Substitutions in a minibinder against a PX domain-containing protein

A tryptophan stands out from one helix of the target, a PX domain-containing protein from Rhabditida, beside a hydrophobic surface bordered by charged side chains. An 89-residue helical minibinder against this site was altered in successive trials, each made on the best design so far, called the template. All structures and binding effects described here were computed, and none was measured.

Target sequence: MALLKMDDMMPHLERNSIISIPSYRTNEAANYACYKIQINLDSYTWTVERRYSEFVAFDVKRFPDRKKSFLPPKKYVRNMDPEFLTERRLELEKYIRTVMELELWLQKKNLNSQLPKLLARFLDFHQYVSSFTLTLSIHLFMEYEMLIKELKLIE

Starting binder sequence: SKARALLKLLKLLEESTNVKLISDLYIAHPFIKDNDDIEDQIEIIKNAIDNVKDYIKKDDDEENQKEYKKVLKELEEIYEELKEELEEQ

In silico complex, binder last:
Amino acid sequence: MALLKMDDMMPHLERNSIISIPSYRTNEAANYACYKIQINLDSYTWTVERRYSEFVAFDVKRFPDRKKSFLPPKKYVRNMDPEFLTERRLELEKYIRTVMELELWLQKKNLNSQLPKLLARFLDFHQYVSSFTLTLSIHLFMEYEMLIKELKLIE
Amino acid sequence: SKARALLKLLKLLEESTNVKLISDLYIAHPFIKDNDDIEDQIEIIKNAIDNVKDYIKKDDDEENQKEYKKVLKELEEIYEELKEELEEQ
Repeated sequence: MALLKMDDMMPHLERNSIISIPSYRTNEAANYACYKIQINLDSYTWTVERRYSEFVAFDVKRFPDRKKSFLPPKKYVRNMDPEFLTERRLELEKYIRTVMELELWLQKKNLNSQLPKLLARFLDFHQYVSSFTLTLSIHLFMEYEMLIKELKLIE
Repeated sequence: SKARALLKLLKLLEESTNVKLISDLYIAHPFIKDNDDIEDQIEIIKNAIDNVKDYIKKDDDEENQKEYKKVLKELEEIYEELKEELEEQ
């Protein structure tokens, strides 16, 4: 499925098209939002819901030495403002896409063998670990090459 | 400019073998590329600078120190270029 789309559209791009966060839902009684992460990888399509605090837990576990996180900052929003939640959704989407690309890049440099497992658990890939590594590597490699080409075309 | 900053970040990424630096620079790049607000771009670079300064404080390895200091200098140059661009707006 994904290979056919990449054939026709060179889809692109500067962006990882494997992961998106198309929506969120709220539990106003408990005053939190769950972000719906959608993964499209070859013939596999699934969703996983994650709260902001789960992104924080992932970030701390993945980057334990970092003084300043690149995760969008925690904000105390009592009424679950839709504009805020939309902005956070887009920033979390960018964050998780970039982390996936980083994992591929580190694997190519042979610098970390544990990172696909942590990311795979966060994205609920645990049932497809062997498929995950190969397929993800192919898709992220293609997106990395497009990024490099685009930067060179800018200057 | 933003394009110049992005090219400097890419060059630093390709030259580095330090996982902490790679992780910070790789993540910072798309947050700058996809953000047209120059004040946000400056904040992202400042966070990367703060991280590298912290690595310099905590990591005694001489080879790592050489790389951290080189990268810090380049990040500070990017920071100053963005600040100048902001003042021209």

In the starting model, the binder's second helix supplied most of the interface. Its Tyr26 lay against the target's tryptophan, Trp105, while its Ile27 met target Phe63, Phe70 and Thr98. Binder Lys20 and Asp24 formed salt bridges with target Asp65 and Arg66, respectively, and the third helix ran along the target loop carrying Lys67 and Lys68.

Trial 1 combined Glu14→Gln in the first helix with Asp34→Asn in the second, and predicted binding was greatly reduced. Glu14 had only grazed target Trp105 and Lys109, and Asp34 target Lys94, yet the variant could not be placed reliably. Both substitutions removed a negative charge near a target lysine, so lost attraction is a plausible cause, though neither can be blamed individually.

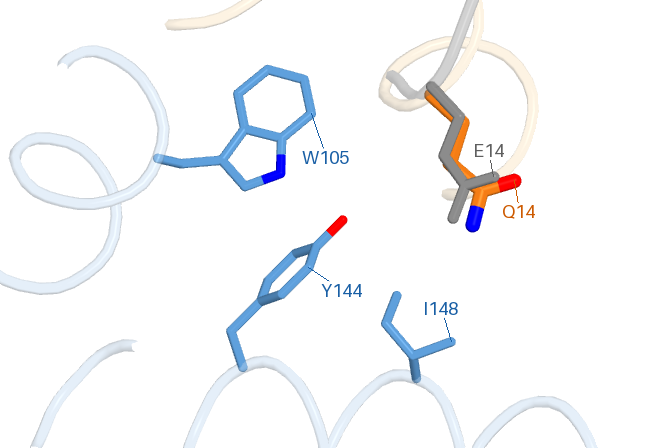
Glu14→Gln laid onto the template's pose near target Trp105, Tyr144 and Ile148, with the old side chain gray, the new one orange and target residues blue. In every panel, a dashed line is a polar contact in that particular model; the text counts only contacts that most of the models share.

Trial 2 paired Tyr26→Val with Asp34→Ala, both in the second helix, and was computed to be unfavorable. The tyrosine had rested on target Thr98, Glu101, Leu102 and Trp105, with the aspartate close to target Lys94. No dependable pose emerged, and this trial alone could not separate the loss of the ring from the loss of the charge.

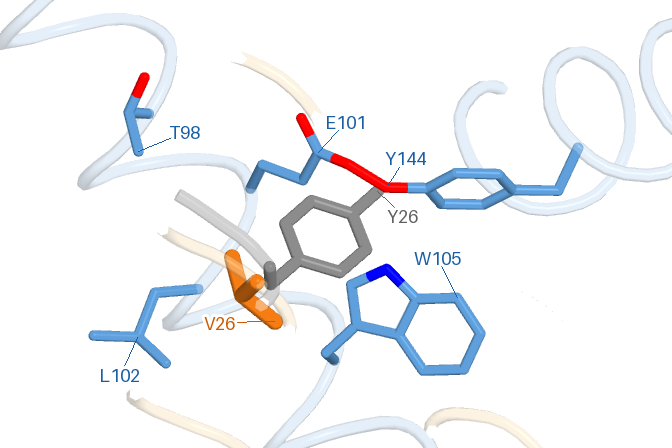
Tyr26→Val among target Thr98, Glu101, Leu102 and Trp105.

Trial 3 made Tyr26→Val alone, and predicted binding was improved. Valine gave up target Thr98 but still met Glu101, Leu102 and Trp105. Nearby, binder Phe31 traded target Tyr95 for Phe70 and Thr98, and the backbone of binder Pro30 gained a hydrogen bond to target Lys94. A smaller hydrophobic side chain may have let the helix settle more comfortably. The result also pointed to Asp34→Ala as the harmful part of trial 2. The Val26 design became the template.

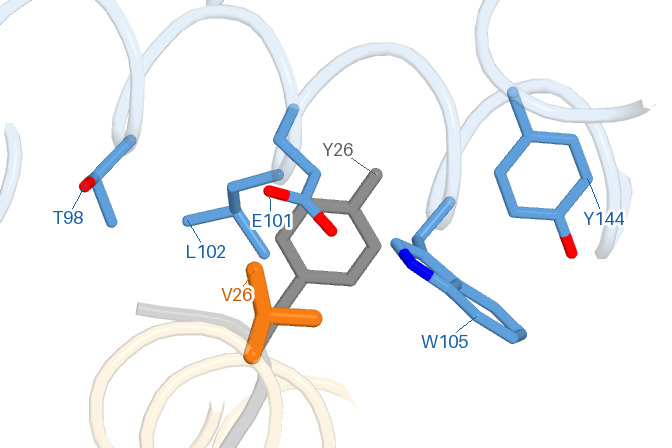
Tyr26→Val beside target Glu101, Leu102, Trp105 and Tyr144.

In trial 4, Ile27→Phe in the second helix was predicted to impair binding. Isoleucine had touched target Phe70 and Thr98, whereas phenylalanine reached only Phe70, and the binder shifted. Its Asp24 switched from target Arg66 to Lys68, and its Ser23 left target Leu102. In this template, the larger ring apparently could not be accommodated without disturbing its neighbors.

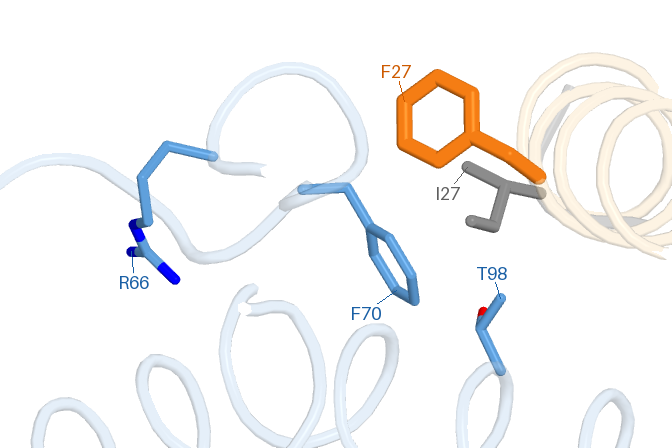
Ile27→Phe with target Arg66, Phe70 and Thr98.

Trial 5 introduced Asn51→Tyr in the third helix and was computed to be strongly unfavorable. The asparagine had hydrogen-bonded to the backbone of target Lys67 and Lys68 while leaning against Lys68. The variant had no reliable placement. A short amide is well suited to an exposed loop backbone, and a bulky tyrosine probably could not reproduce that geometry.

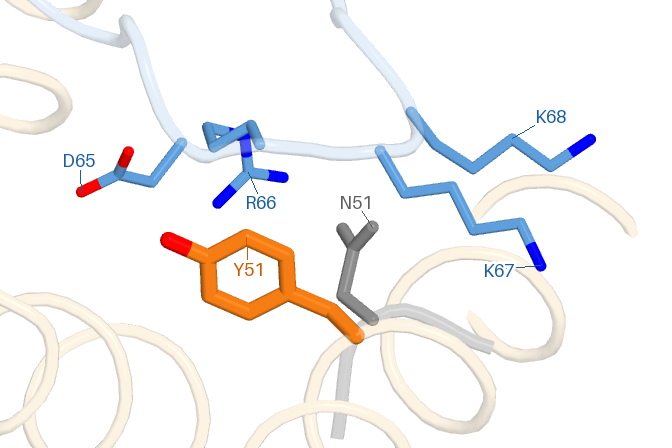
Asn51→Tyr laid onto the template's pose beside target Asp65, Arg66, Lys67 and Lys68.

With Asp34→Ser in trial 6, predicted binding was reduced. In the template, Asp34 lay against target Lys94 and formed a salt bridge with it. Serine offered only a hydrogen bond, and the backbone of binder Pro30 lost its own bond to that lysine. Together with the alanine result, this suggested that the negative charge was useful here.

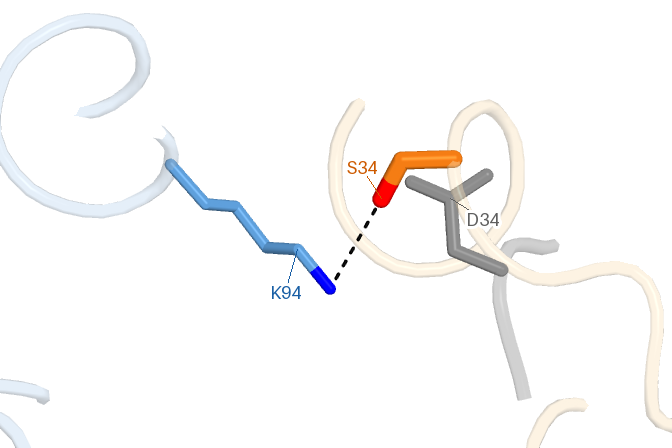
Asp34→Ser next to target Lys94.

Trial 7 tested Glu15→Asp in the first helix, and predicted binding was essentially unchanged. Either side chain merely brushed target Lys109, so shortening a peripheral residue while keeping its charge seemed to matter little. A close approach between the positive charges of binder Lys33 and target Arg15 disappeared without evident benefit. The template kept Glu15.

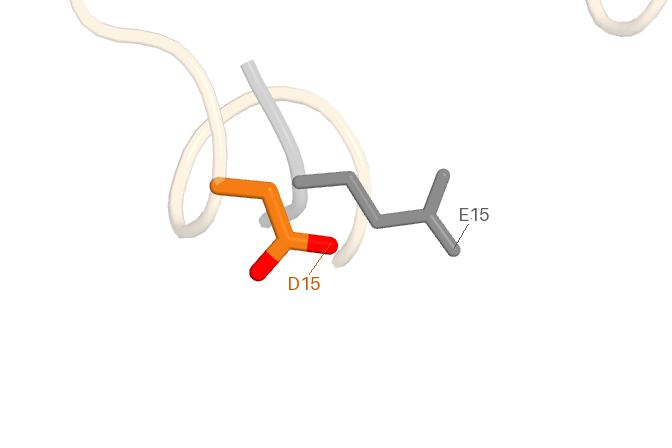
Glu15→Asp, with no target residue near enough to be drawn.

Trial 8 combined Ile27→Phe with His29→Thr in the second helix, and predicted binding was greatly improved. Where isoleucine had met target Phe70 and Thr98, the ring now also reached Phe63, Arg66, Tyr95 and Val99, filling a pocket rich in aromatic side chains. Binder Ser23 gained a hydrogen bond to target Arg66, and binder Leu6 met target Leu151, although the salt bridge and backbone hydrogen bond to target Lys94 were lost.

Neither histidine nor threonine at binder position 29 made steady contact with the target. Yet Phe27 without Thr29 had been unfavorable in trial 4, so the threonine mattered, perhaps by altering how the helix sat. The contacts do not reveal the mechanism. Both substitutions entered the template.

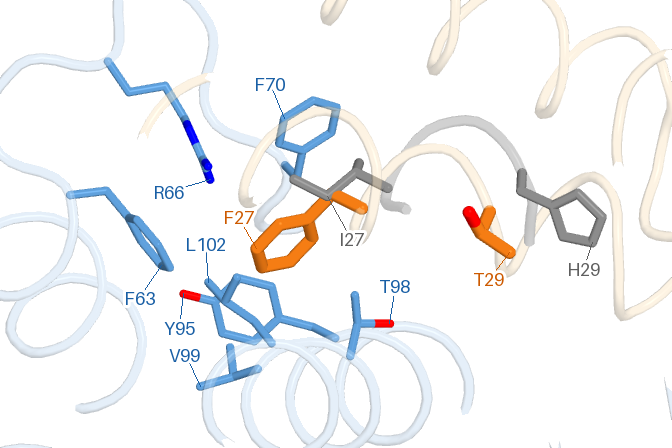
Ile27→Phe and His29→Thr with target Phe63, Arg66, Phe70, Tyr95, Thr98 and Val99.

In trial 9, Val19→Pro near the start of the second helix was computed to be about neutral. Valine had touched target Leu106 and Leu111, and proline retained only Leu111. Proline is often tolerated in a helix's first turn, which may explain why it cost so little. Val19 stayed in the template.

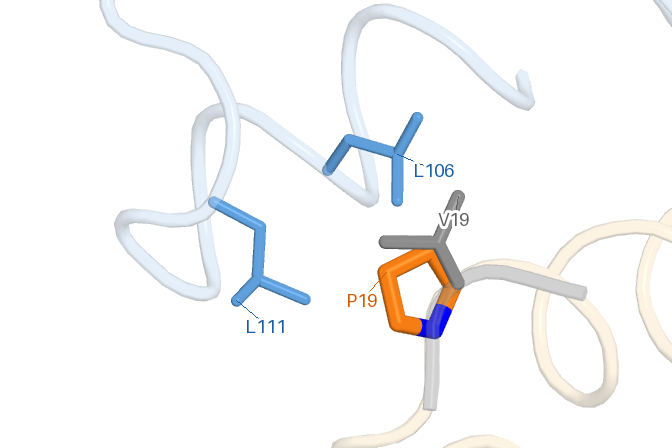
Val19→Pro beside target Leu106 and Leu111.

Trial 10 joined Leu7→Ile in the first helix with Asn51→Asp in the third, a pair predicted to impair binding severely. Binder position 7 moved from target Glu155 to Leu151. Asp51 only skimmed target Lys67 and Lys68, without the asparagine's hydrogen bonds, and binder Ser23 and Asp24 lost their bonds to target Arg66. Aspartate cannot donate a side-chain hydrogen bond to a backbone carbonyl, which makes it a reasonable suspect, but the two substitutions were not tested separately.

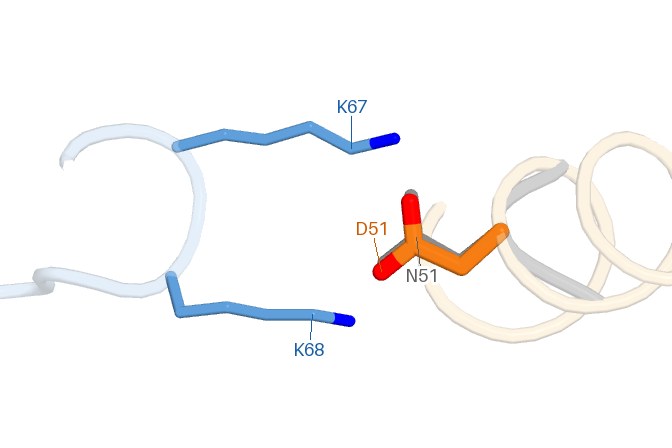
Asn51→Asp near target Lys67 and Lys68, with the template laid onto the variant's pose.

Trial 11 made Val26→Lys, and predicted binding was sharply reduced. Valine had nestled against target Glu101, Leu102 and Trp105, while the lysine variant found no convincing pose. Although the nearby glutamate might seem an inviting partner, placing a charge against leucine and tryptophan probably cost more than any pairing could repay.

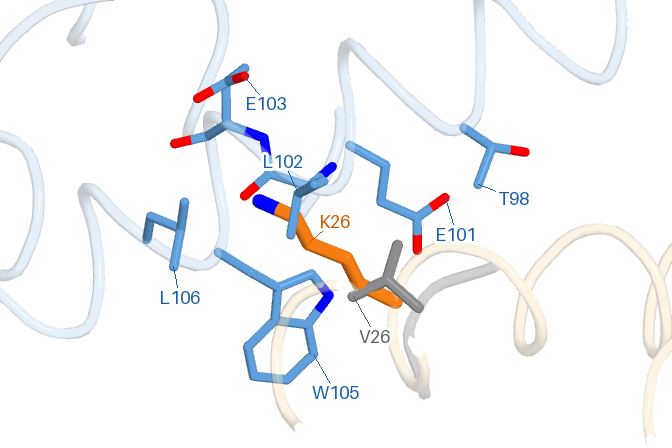
Val26→Lys laid onto the template's pose among target Glu101, Leu102, Trp105 and Leu106.

In trial 12, Val19→Ile together with Phe27→Ile was computed to be unfavorable. Ile19 kept valine's contacts with target Leu106 and Leu111, but Ile27 reached only Phe70 and Thr98 of the target pocket. Hydrogen bonds from binder Ser23 to target Arg66 and from binder Asn51 to target Lys67 also disappeared. The emptier pocket is the likelier explanation, though a contribution from Ile19 cannot be excluded.

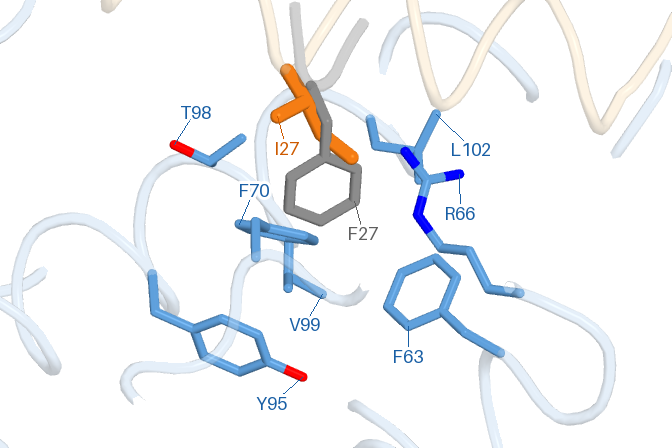
Phe27→Ile among target Phe63, Phe70, Tyr95, Thr98 and Val99.

Trial 13 brought Leu13→Phe into the first helix and Ala48→Asn into the third, and predicted binding was much reduced. Leu13 had lain against target Trp105, with its backbone bonded to target Lys109, and Ala48 had lightly touched target Phe70. The variant's position was uncertain. Both replacements were larger, so crowding at either site is possible.

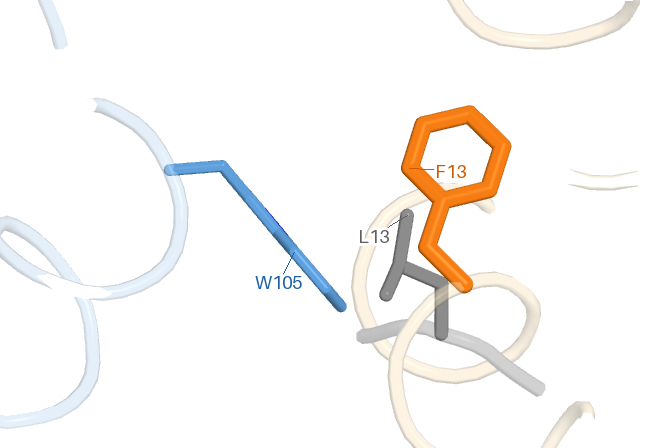
Leu13→Phe next to target Trp105.

Phe27→Leu, in trial 14, was computed to be strongly unfavorable. Leucine retained target Phe63, Phe70 and Thr98 but lost Arg66, Tyr95 and Val99, and binder Ser23 again lost its hydrogen bond to target Arg66. This single substitution isolated the value of phenylalanine once Thr29 was present. Hydrophobic character alone seemed insufficient, with the pocket favoring the reach and flat shape of a ring.

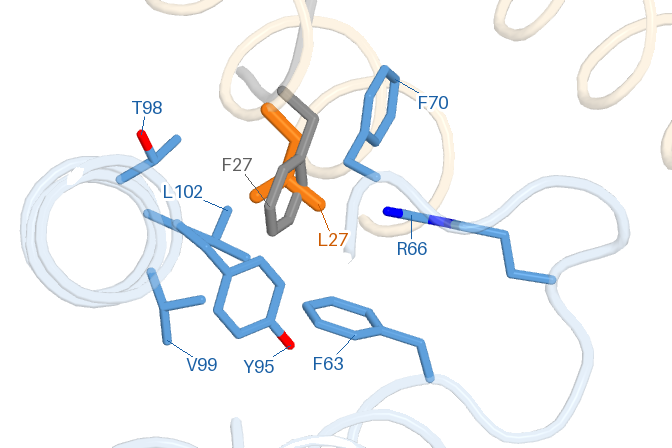
Phe27→Leu with target Phe63, Arg66, Phe70, Tyr95, Thr98 and Val99.

Trial 15 tested Asp24→Ser in the second helix, which was predicted to impair binding greatly. The aspartate had formed a salt bridge with target Arg66, and the serine variant could not be positioned with confidence. Because that arginine also bordered binder Phe27, the charge pair may have helped organize one wall of the pocket, a job for which a short neutral side chain is poorly suited.

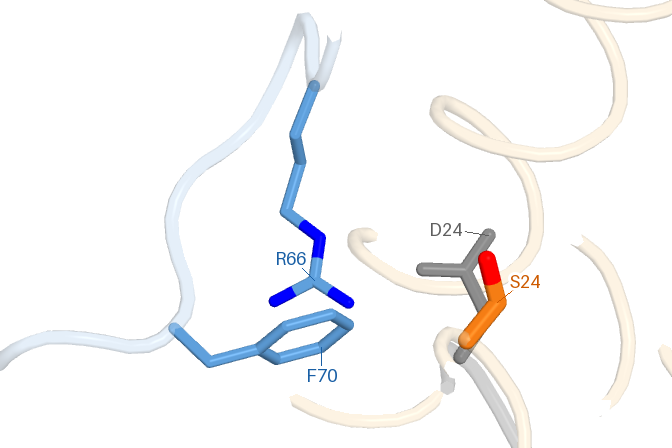
Asp24→Ser laid onto the template's pose near target Arg66 and Phe70.

Trial 16 combined Glu14→Tyr with Ala48→Leu, and predicted binding was reduced by a wide margin. In the template, the backbone of Glu14 bonded to target Lys109, and Ala48 sat at the edge of target Phe70. No trustworthy pose was found for the variant. Lost charge or added bulk could be responsible, echoing trials 1 and 13, but neither position was changed on its own.

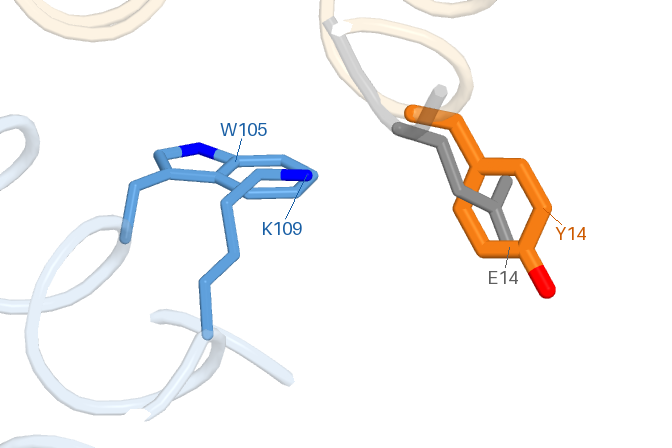
Glu14→Tyr laid onto the template's pose beside target Trp105 and Lys109.

In trial 17, Pro30→Ser in the second helix was computed to be favorable. Proline had simply rested on target Thr98. Serine kept that contact, hydrogen-bonded to target Lys94 and Thr98, and also engaged Lys94 through its backbone. Farther away, binder Ser1 and the backbone of binder Arg4 gained hydrogen bonds to target Glu155, and binder Glu14 settled against target Trp105. A small hydroxyl group appears to suit this polar rim of the pocket, and removing proline may also have relaxed the helix. Ser30 was carried into the template.

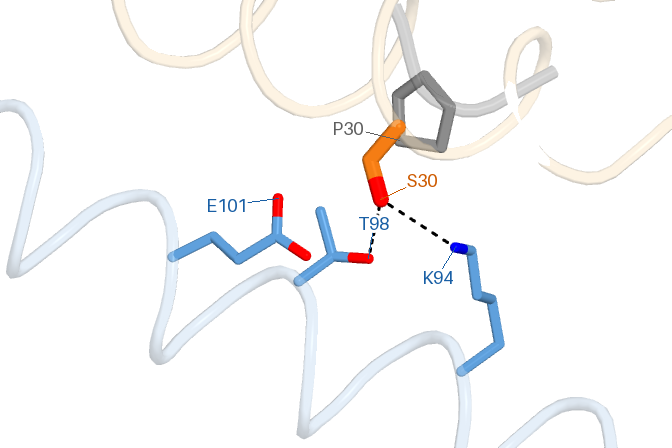
Pro30→Ser with target Lys94, Thr98 and Glu101.

Trial 18 placed Ser1→His at the binder's amino terminus and left predicted binding about the same. Serine's hydrogen bond to target Glu155 was lost, and histidine found no lasting partner. Binder Arg4 also lost its bond to that glutamate, while binder Ser30 gained one to target Glu101. The terminal bonds may have contributed little, or the new bond may have offset them. The template kept Ser1.

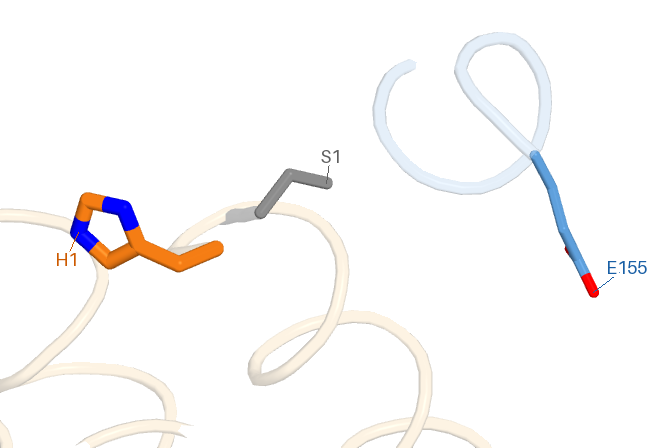
Ser1→His near target Glu155.

The best design overall came from trial 17 and carried Tyr26→Val, Ile27→Phe, His29→Thr and Pro30→Ser. Its predicted binding was greatly improved over the start, and its interface was modelled with confidence.

Final binder sequence: SKARALLKLLKLLEESTNVKLISDLVFATSFIKDNDDIEDQIEIIKNAIDNVKDYIKKDDDEENQKEYKKVLKELEEIYEELKEELEEQ

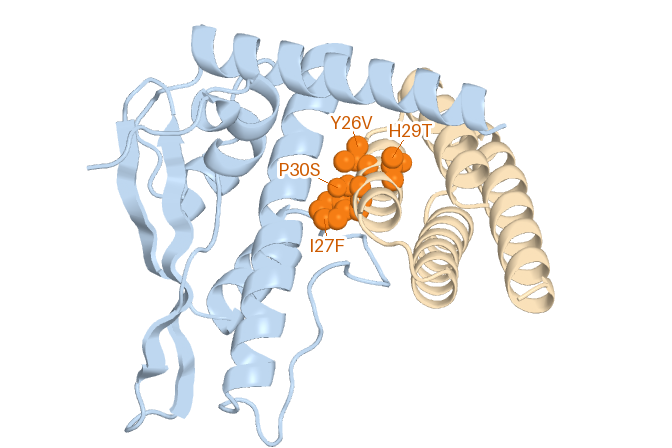
The final complex, with the target pale blue, the binder pale orange and the substituted Val26, Phe27, Thr29 and Ser30 side chains as orange spheres.

Against this target, the predictions favor a binder whose second helix places Phe27 in the pocket formed by target Phe63, Arg66, Phe70, Tyr95, Thr98 and Val99. That ring helped only in the company of binder Thr29, which itself made no steady contact. Beside it, they favor a compact hydrophobic residue such as Val26 against target Leu102 and Trp105, and a small hydrogen-bonding residue such as Ser30 facing target Lys94 and Thr98.

Around this core, the predictions favor acidic side chains at binder positions 24 and 34, opposite target Arg66 and Lys94, and an asparagine at binder position 51 to hold the backbone of target Lys67 and Lys68. Binder positions 1, 15 and 19 tolerated the substitutions tried. The changes to avoid in the binder are lysine or a bulky tyrosine at 26, a smaller aliphatic residue at 27 once Thr29 is present, removal of either acidic anchor, and replacement of the amide at 51. Added bulk at binder positions 13, 14 and 48 also deserves caution, although that evidence came only from paired substitutions.